The site on this acyl carrier protein from Streptosporangiales posed a problem of mixed chemistry. Its helices carried exposed charges, mostly acidic, beside leucines and loop backbone, so an antibody Fv had to satisfy polar groups while covering nonpolar ones. All structures and changes in binding described here were computed, and none was checked by experiment.

Target sequence: MAEPRLTYEELAEIVARCTGVTVEPAALEPPTVRFEELDVDSLGVLSIVAELERRHRLVLGPDAEDTTTPRELLNLVNDLAANGE

Starting Fv: VH: EVQLQESGPSLVKPSQTLSLTCSVTGDSITRGHWSWIRKFPGNKLEYMGYISAEGDTYYHPSLKSRISITRDTSKNQYYLQLNSVTTEDTATYYCASWMGKVWGAGTTVTVSS VL: DIVLTQSPATLSVTPGDSVSLSCRASQSISENLHWYQQKSHESPRLLIKYAVSSLSGIPSRFSGSGSGTDFTLSINSVETEDFGMYFCQQTETNSRTFGGGTKLEIK

A model of the two together, with the target as the first chain:
Amino acid sequence: MAEPRLTYEELAEIVARCTGVTVEPAALEPPTVRFEELDVDSLGVLSIVAELERRHRLVLGPDAEDTTTPRELLNLVNDLAANGE
Amino acid sequence: EVQLQESGPSLVKPSQTLSLTCSVTGDSITRGHWSWIRKFPGNKLEYMGYISAEGDTYYHPSLKSRISITRDTSKNQYYLQLNSVTTEDTATYYCASWMGKVWGAGTTVTVSS
Amino acid sequence: DIVLTQSPATLSVTPGDSVSLSCRASQSISENLHWYQQKSHESPRLLIKYAVSSLSGIPSRFSGSGSGTDFTLSINSVETEDFGMYFCQQTETNSRTFGGGTKLEIK
Repeated sequence: MAEPRLTYEELAEIVARCTGVTVEPAALEPPTVRFEELDVDSLGVLSIVAELERRHRLVLGPDAEDTTTPRELLNLVNDLAANGE
Repeated sequence: EVQLQESGPSLVKPSQTLSLTCSVTGDSITRGHWSWIRKFPGNKLEYMGYISAEGDTYYHPSLKSRISITRDTSKNQYYLQLNSVTTEDTATYYCASWMGKVWGAGTTVTVSS
Repeated sequence: DIVLTQSPATLSVTPGDSVSLSCRASQSISENLHWYQQKSHESPRLLIKYAVSSLSGIPSRFSGSGSGTDFTLSINSVETEDFGMYFCQQTETNSRTFGGGTKLEIK
């Protein structure tokens, strides 16, 4: 099994870069924490998705744009990276 | 909103090739990854394979010698071919987005002489 | 391959009961487990992805839990519209295997 390509540390960096919201990586891990609770709106999520597609060379599509939690998005990115080979 | 619709024959004879079309509306098939899944009598689901946004394919090992998934991006369609069918291939066939958020209505195919 | 064993095969309940459906993987699949509902004459409906993440529009009475090999779909206060088949699916491997299903039926 390949190592996870996206970590919560990297995701926190991307959130900060794309939205200006600074969060600790651990704050992104709970399954119940939604992007909106972190002051990341739908445009913020689109920006994060675009950056992930660029960094990881993936087509994430509408499924990623519809995610509501950072954990959901991280799992999707790593799922596609492992299976899309 | 993305929608998927299967089309093709409802009856195929043993040893023939089953050919199905999935028509996708609401987005380009090059923006996503697309699956074929079937449901046998008795409520058993089998993941058959997918075609990626880039056009690469994956096939379930049990089907690998008989299955082909292709697409036509100009028609926004992708296709299933299953060769050398037997009565055990009788099922309802679904096209679906790779993450399973969107499914077609399904098409029942009977393999019978 | 990865085998997903769903139990029980059939679960008979009265509306208002709370229930748990089990999915056990033959090896660790991390969080790569998804839950579907399929009612008669309908296509499968994705309820929960990545073990715990509910899709938009899914009633809050549905929740998922687990990781590794043991996963649970919980339904608090079953409603009449919830009767039907429930399937788990793993996506740790490209086989993307489904479990055998649990039928939720009225007692």

HC and LC mark the binder's heavy and light chains, each numbered sequentially. Residues without a chain label belong to the target. The parent sequence was the best design at each point.

## Candidate 1

The edits were R to Y at HC position 31, H to I at HC 33 and S to R at LC 53. HC R31 had grazed V59, G61 and P62, HC H33 had hydrogen-bonded to the V59 backbone, and LC S53 had rested against E72. Together they seemed to leave predicted affinity much lower. No reliable pose emerged. Isoleucine could not supply histidine's hydrogen bond, but blame could not be assigned.

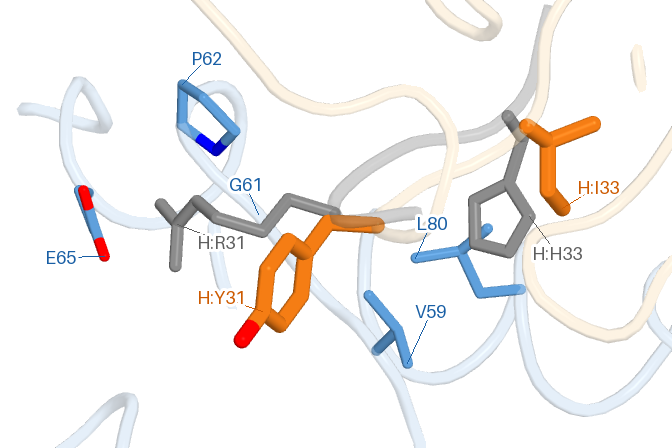
HC R to Y at 31 and H to I at 33, overlaid on the parent pose near V59 and P62, with old side chains gray, new ones orange and target residues blue. Only one of the repeated predictions is pictured each time, with dashes for its possible hydrogen bonds; the text goes by what most predictions agree on, which may be fewer bonds.

## Candidate 2

The sole edit was Y to R at LC position 50, where tyrosine lay across N75, L76 and D79 and hydrogen-bonded to D79. Predicted engagement waned sharply, with no dependable pose. Although arginine might have paired with D79, it probably could not replace the ring's flat packing against the helix.

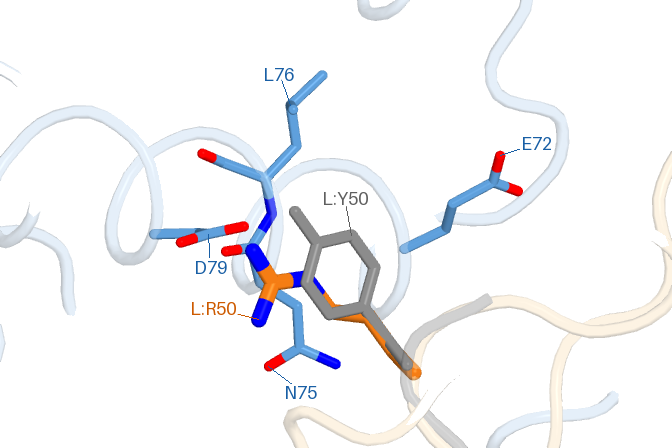
LC Y to R at 50, overlaid on the parent pose beside N75, L76 and D79.

## Candidate 3

M to L at HC position 99 came with S to T at LC 53. The methionine had touched D63 and L76, and the serine E72. As a pair, the edits appeared neutral for predicted binding, and the parent sequence stayed. Leucine kept only D63 and threonine kept E72, suggesting that the L76 contact was dispensable here.

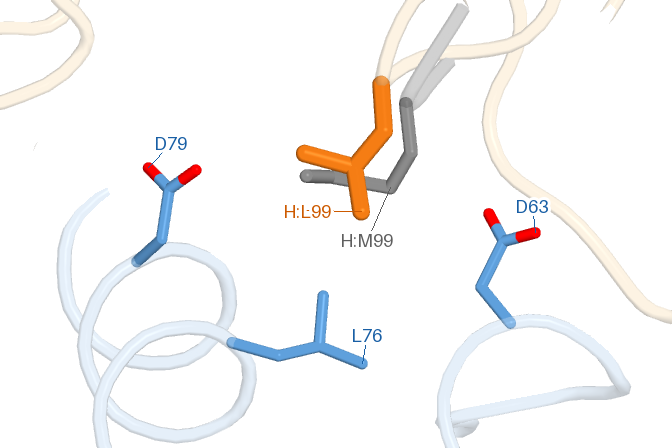
HC M to L at 99 near D63, L76 and D79.

## Candidate 4

This candidate combined A to Q at HC position 53, M to F at HC 99 and S to E at LC 53, replacing residues that met V59, D63 and L76, and E72, respectively. It badly underperformed the parent sequence in the predictions and could not be placed confidently. A carboxylate beside E72 may have been repelled, though either larger HC residue might also have crowded the interface.

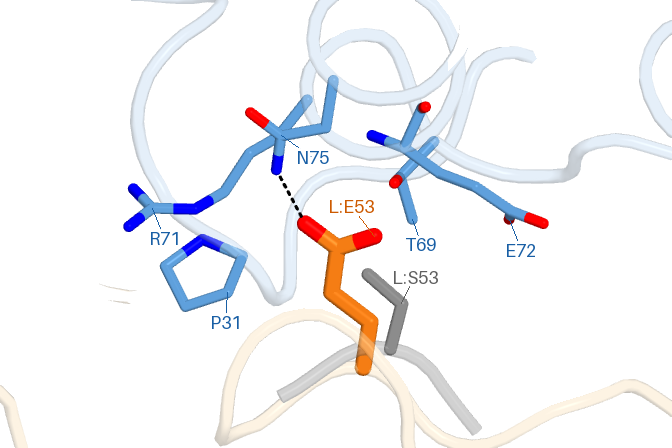
LC S to E at 53 near P31, R71 and E72.

## Candidate 5

Y to L at LC position 50 accompanied R to L at LC 96. The tyrosine had packed on the helix and bonded to D79, while the arginine had brushed D79 and N83. These edits strongly disfavored predicted binding, leaving the pose uncertain. Two leucines plausibly left D79 short of polar partners.

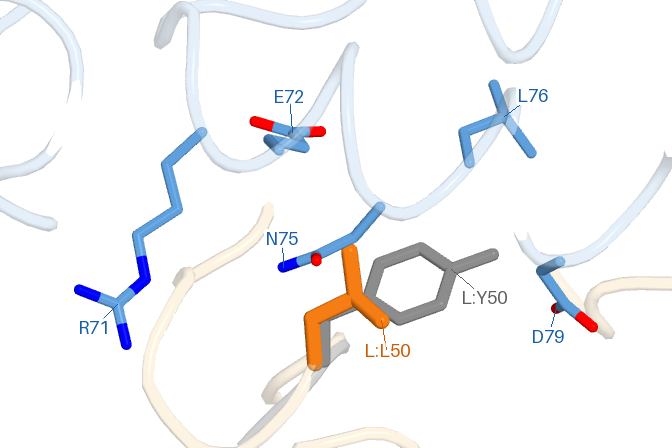
LC Y to L at 50, overlaid on the parent pose by N75, L76 and D79.

## Candidate 6

The edits were E to D at HC position 54, T to I at LC 91 and R to Y at LC 96. HC E54 had skimmed V59, LC T91 had hydrogen-bonded to D79 and, through its backbone, N83, and LC R96 had lightly touched both. Affinity was predicted to end up lower. Without a trustworthy pose, lost charge or added bulk near D79 remained conjecture.

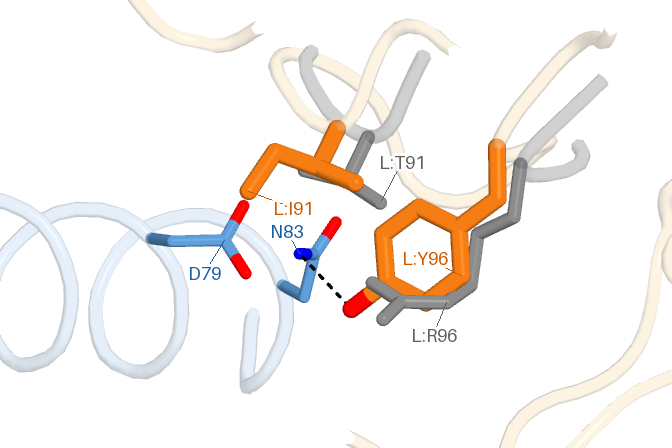
LC R to Y at 96 and T to I at 91 beside D79 and N83.

## Candidate 7

G to I at HC position 32 joined M to V at HC 99 and T to V at LC 91. The glycine had no stable contact, the methionine met D63 and L76, and the threonine bonded to D79 and N83. Modelled engagement intensified greatly, and this became the parent sequence.

HC I32 now packed on P62, HC V99 kept D63, and LC V91 retained only the backbone bond to N83. Elsewhere, LC V52 reached R71 and the LC E92 backbone bonded to N83, while HC H33 lost its V59 bond. New nonpolar packing on the proline was an attractive explanation, but no edit was tested alone.

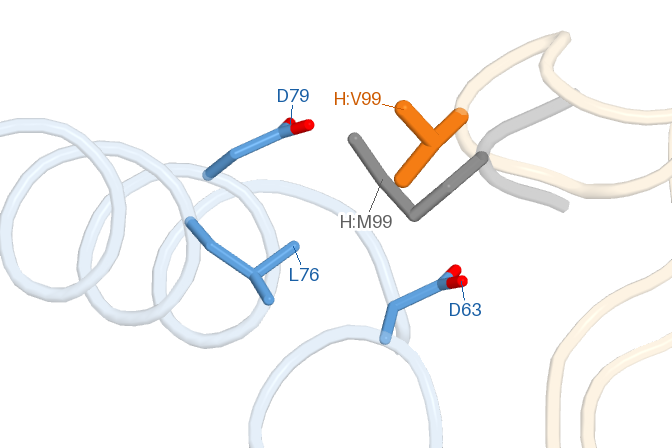
HC M to V at 99 near D63, L76 and D79.

## Candidate 8

The single edit was S to A at LC position 53, where serine now only grazed E72. On its own, it appeared to disfavor predicted binding. Alanine packed on E72, but the contacts from LC V52 to R71 and LC E92 to N83 disappeared. Removing the hydroxyl may have subtly shifted how the light chain sat.

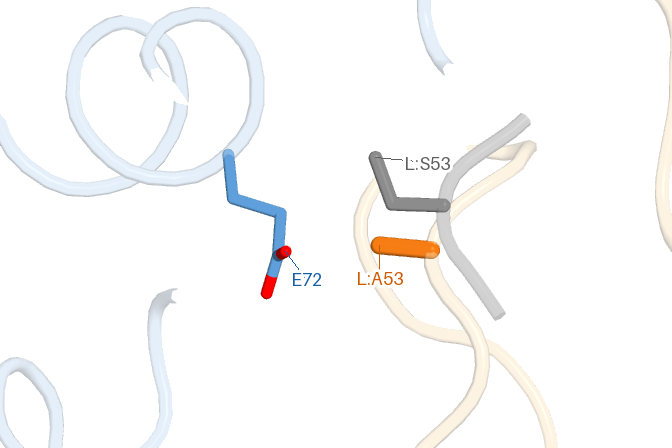
LC S to A at 53 beside E72.

## Candidate 9

The LC received K to H at position 49, S to K at 53 and N to H at 94. The lysine had formed a salt bridge with E72, the serine had brushed it, and the asparagine had packed and hydrogen-bonded at N83. The set fell far behind the parent sequence in predicted binding and gave no convincing pose. Mostly neutral histidine probably replaced the salt bridge poorly, though the other edits could have contributed.

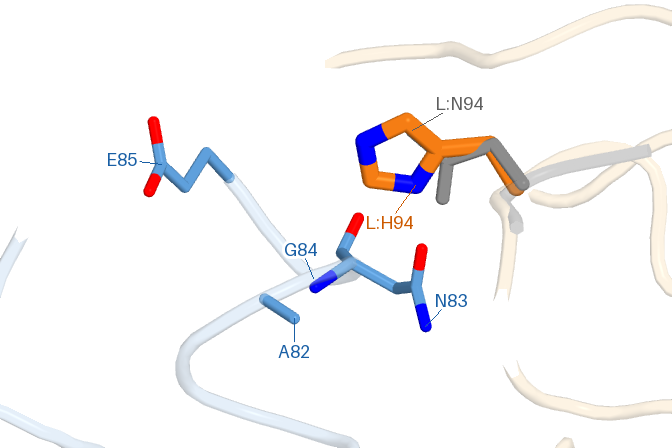
LC N to H at 94, overlaid on the parent pose near N83 and G84.

## Candidate 10

The LC edits were E to D at position 31, S to V at 53 and T to S at 93. The glutamate had paired with R71 and hydrogen-bonded to N75, while the others skimmed E72 and N83, respectively. They weighed heavily against predicted binding, and no pose was secure. Aspartate kept the charge but perhaps lacked the reach to serve both partners.

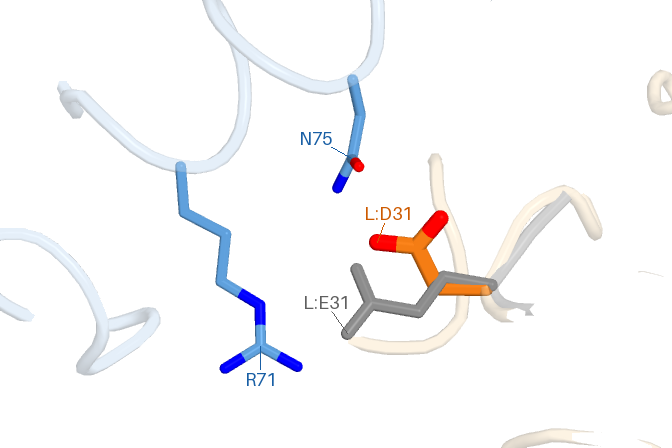
LC E to D at 31, overlaid on the parent pose beside R71 and N75.

## Candidate 11

The edit was H to S at HC position 33, whose ring now lay on L80 and G84 and bonded to the G84 backbone. This seemed to lower predicted affinity. Serine retained just a glancing contact with G84, suggesting that it was too small to cover this patch.

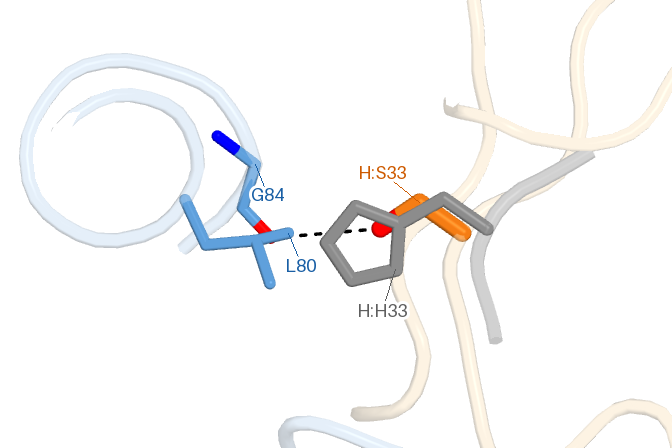
HC H to S at 33 near L80 and G84.

## Candidate 12

V to Q at HC position 99 was combined with Y to L at LC 50 and R to E at LC 96. The valine had touched D63, the tyrosine had covered N75, L76 and D79, and the arginine now formed a salt bridge with D79. Computed engagement dropped steeply, with no credible pose. D79 likely suffered from losing a hydrogen-bond donor while gaining a like-charged neighbor.

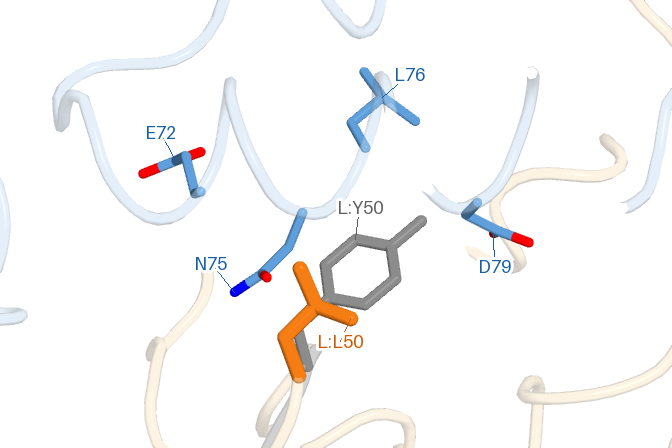
LC Y to L at 50, overlaid on the parent pose near E72, L76 and D79.

## Candidate 13

The HC edits were E to R at position 54 and W to I at 98. The glutamate had grazed V59 and G84, while the tryptophan had packed on D79, L80 and N83 and bonded to D79. Together they appeared to favor predicted binding and were carried forward.

HC R54 bonded to the R57 backbone and formed a salt bridge with E85, whereas HC I98 only brushed L80. HC H33 regained its V59 bond and HC Y50 and LC S53 added packing, though two LC hydrogen bonds to N83 went. Charge reversal near an acidic tail may have helped, but its share was not isolated.

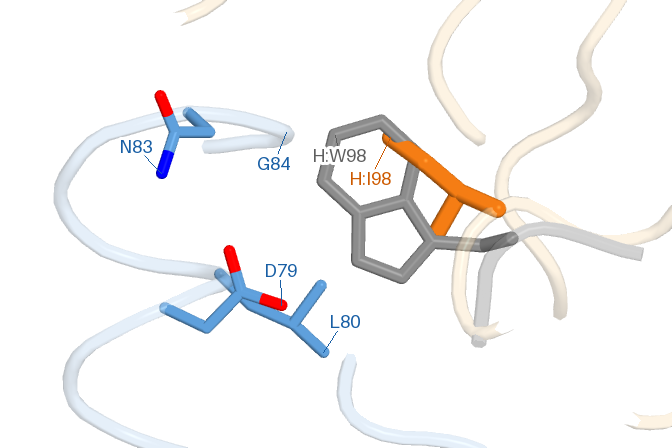
HC W to I at 98 beside D79, L80 and N83.

## Candidate 14

The edits were D to N at HC position 56, E to W at LC 31 and Y to P at LC 50. The aspartate had skimmed E85, the glutamate had held R71 and N75, and the tyrosine had spanned N75, L76 and D79. The set trailed the parent sequence by a wide predicted margin and lacked a reliable pose. Removing two polar anchors from the same helix was the likely cause.

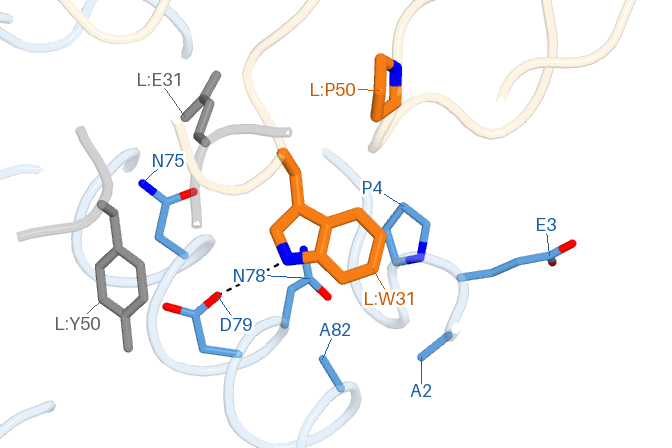
LC E to W at 31 and Y to P at 50 near N75, N78 and D79.

## Candidate 15

V to L at HC position 99 came with S to T at LC 53, replacing residues that packed on D63 and E72, respectively. The pair strongly disfavored predicted binding. Both contacts survived and leucine added L76, so the contacts did not explain the loss. The same two residues had been neutral in candidate 3, but against a methionine-bearing parent with different surroundings.

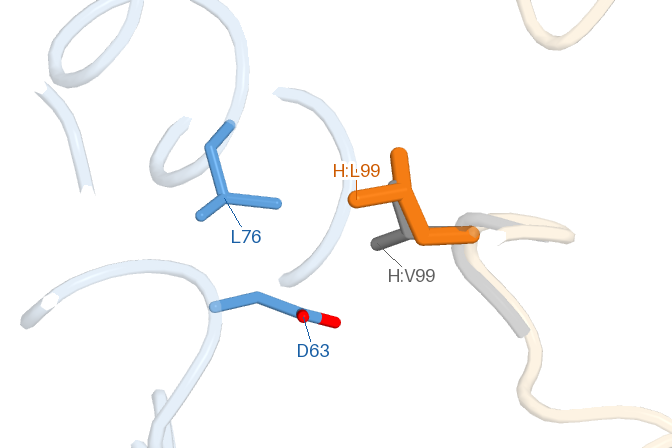
HC V to L at 99 beside D63 and L76.

## Candidate 16

The edit was H to W at HC position 33, where histidine bonded to the V59 backbone and packed on L80. It seemed to raise predicted affinity and was kept. Tryptophan preserved the bond while covering L58, L80, N83 and G84. Packing also appeared from HC R31 to P62, HC R54 to V59 and HC I98 to L80. The indole probably filled space that histidine left open, consistent with serine's poorer showing.

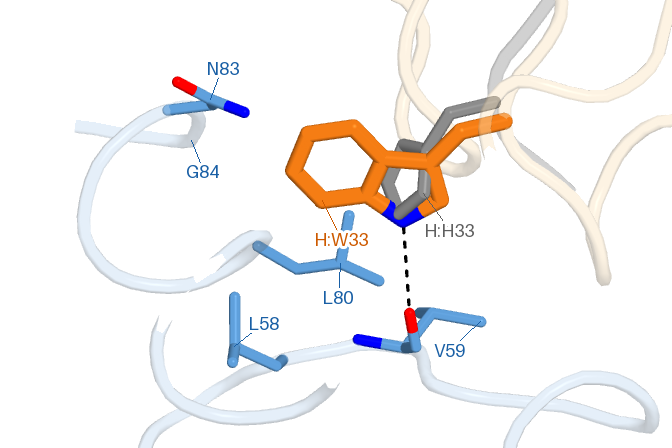
HC H to W at 33 among L58, V59, L80, N83 and G84.

## What the target favored

Candidate 16 was the best overall, with a confidently modelled interface and predicted binding far better than at the start. It carried HC I32, W33, R54, I98 and V99, plus LC V91.

Final Fv: VH: EVQLQESGPSLVKPSQTLSLTCSVTGDSITRIWWSWIRKFPGNKLEYMGYISARGDTYYHPSLKSRISITRDTSKNQYYLQLNSVTTEDTATYYCASIVGKVWGAGTTVTVSS VL: DIVLTQSPATLSVTPGDSVSLSCRASQSISENLHWYQQKSHESPRLLIKYAVSSLSGIPSRFSGSGSGTDFTLSINSVETEDFGMYFCQQVETNSRTFGGGTKLEIK

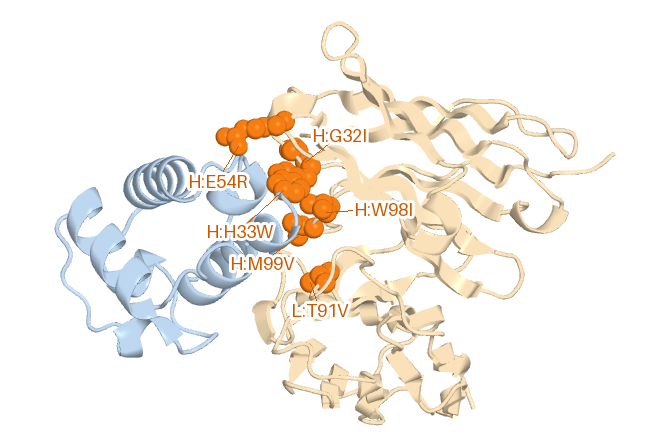
The final complex, with the target pale blue, the binder pale orange and side chains that differ from the start as orange spheres.

The predictions favored a large aromatic hydrogen-bond donor at HC 33, over L80 and the V59 backbone, and tyrosine at LC 50, across N75, L76 and D79. Single edits supported both. Complementary charges surrounded them: LC E31 with R71, LC K49 with E72, LC R96 with D79, HC K101 with D66 and HC R31 with E65. LC N94 and HC Y50 met N83.

Branched nonpolar residues at HC 32, 98 and 99 and LC 91 were favored only as parts of combinations. So was HC R54, which in the final model held the R57 backbone and packed on V59, without its E85 salt bridge.

The predictions argued against shrinking HC 33, replacing LC Y50, disturbing the charge pairs or placing acids beside E72 and D79, although the last two cautions rested on combined edits. Serine remained the safest choice at LC 53, where even alanine carried a predicted cost.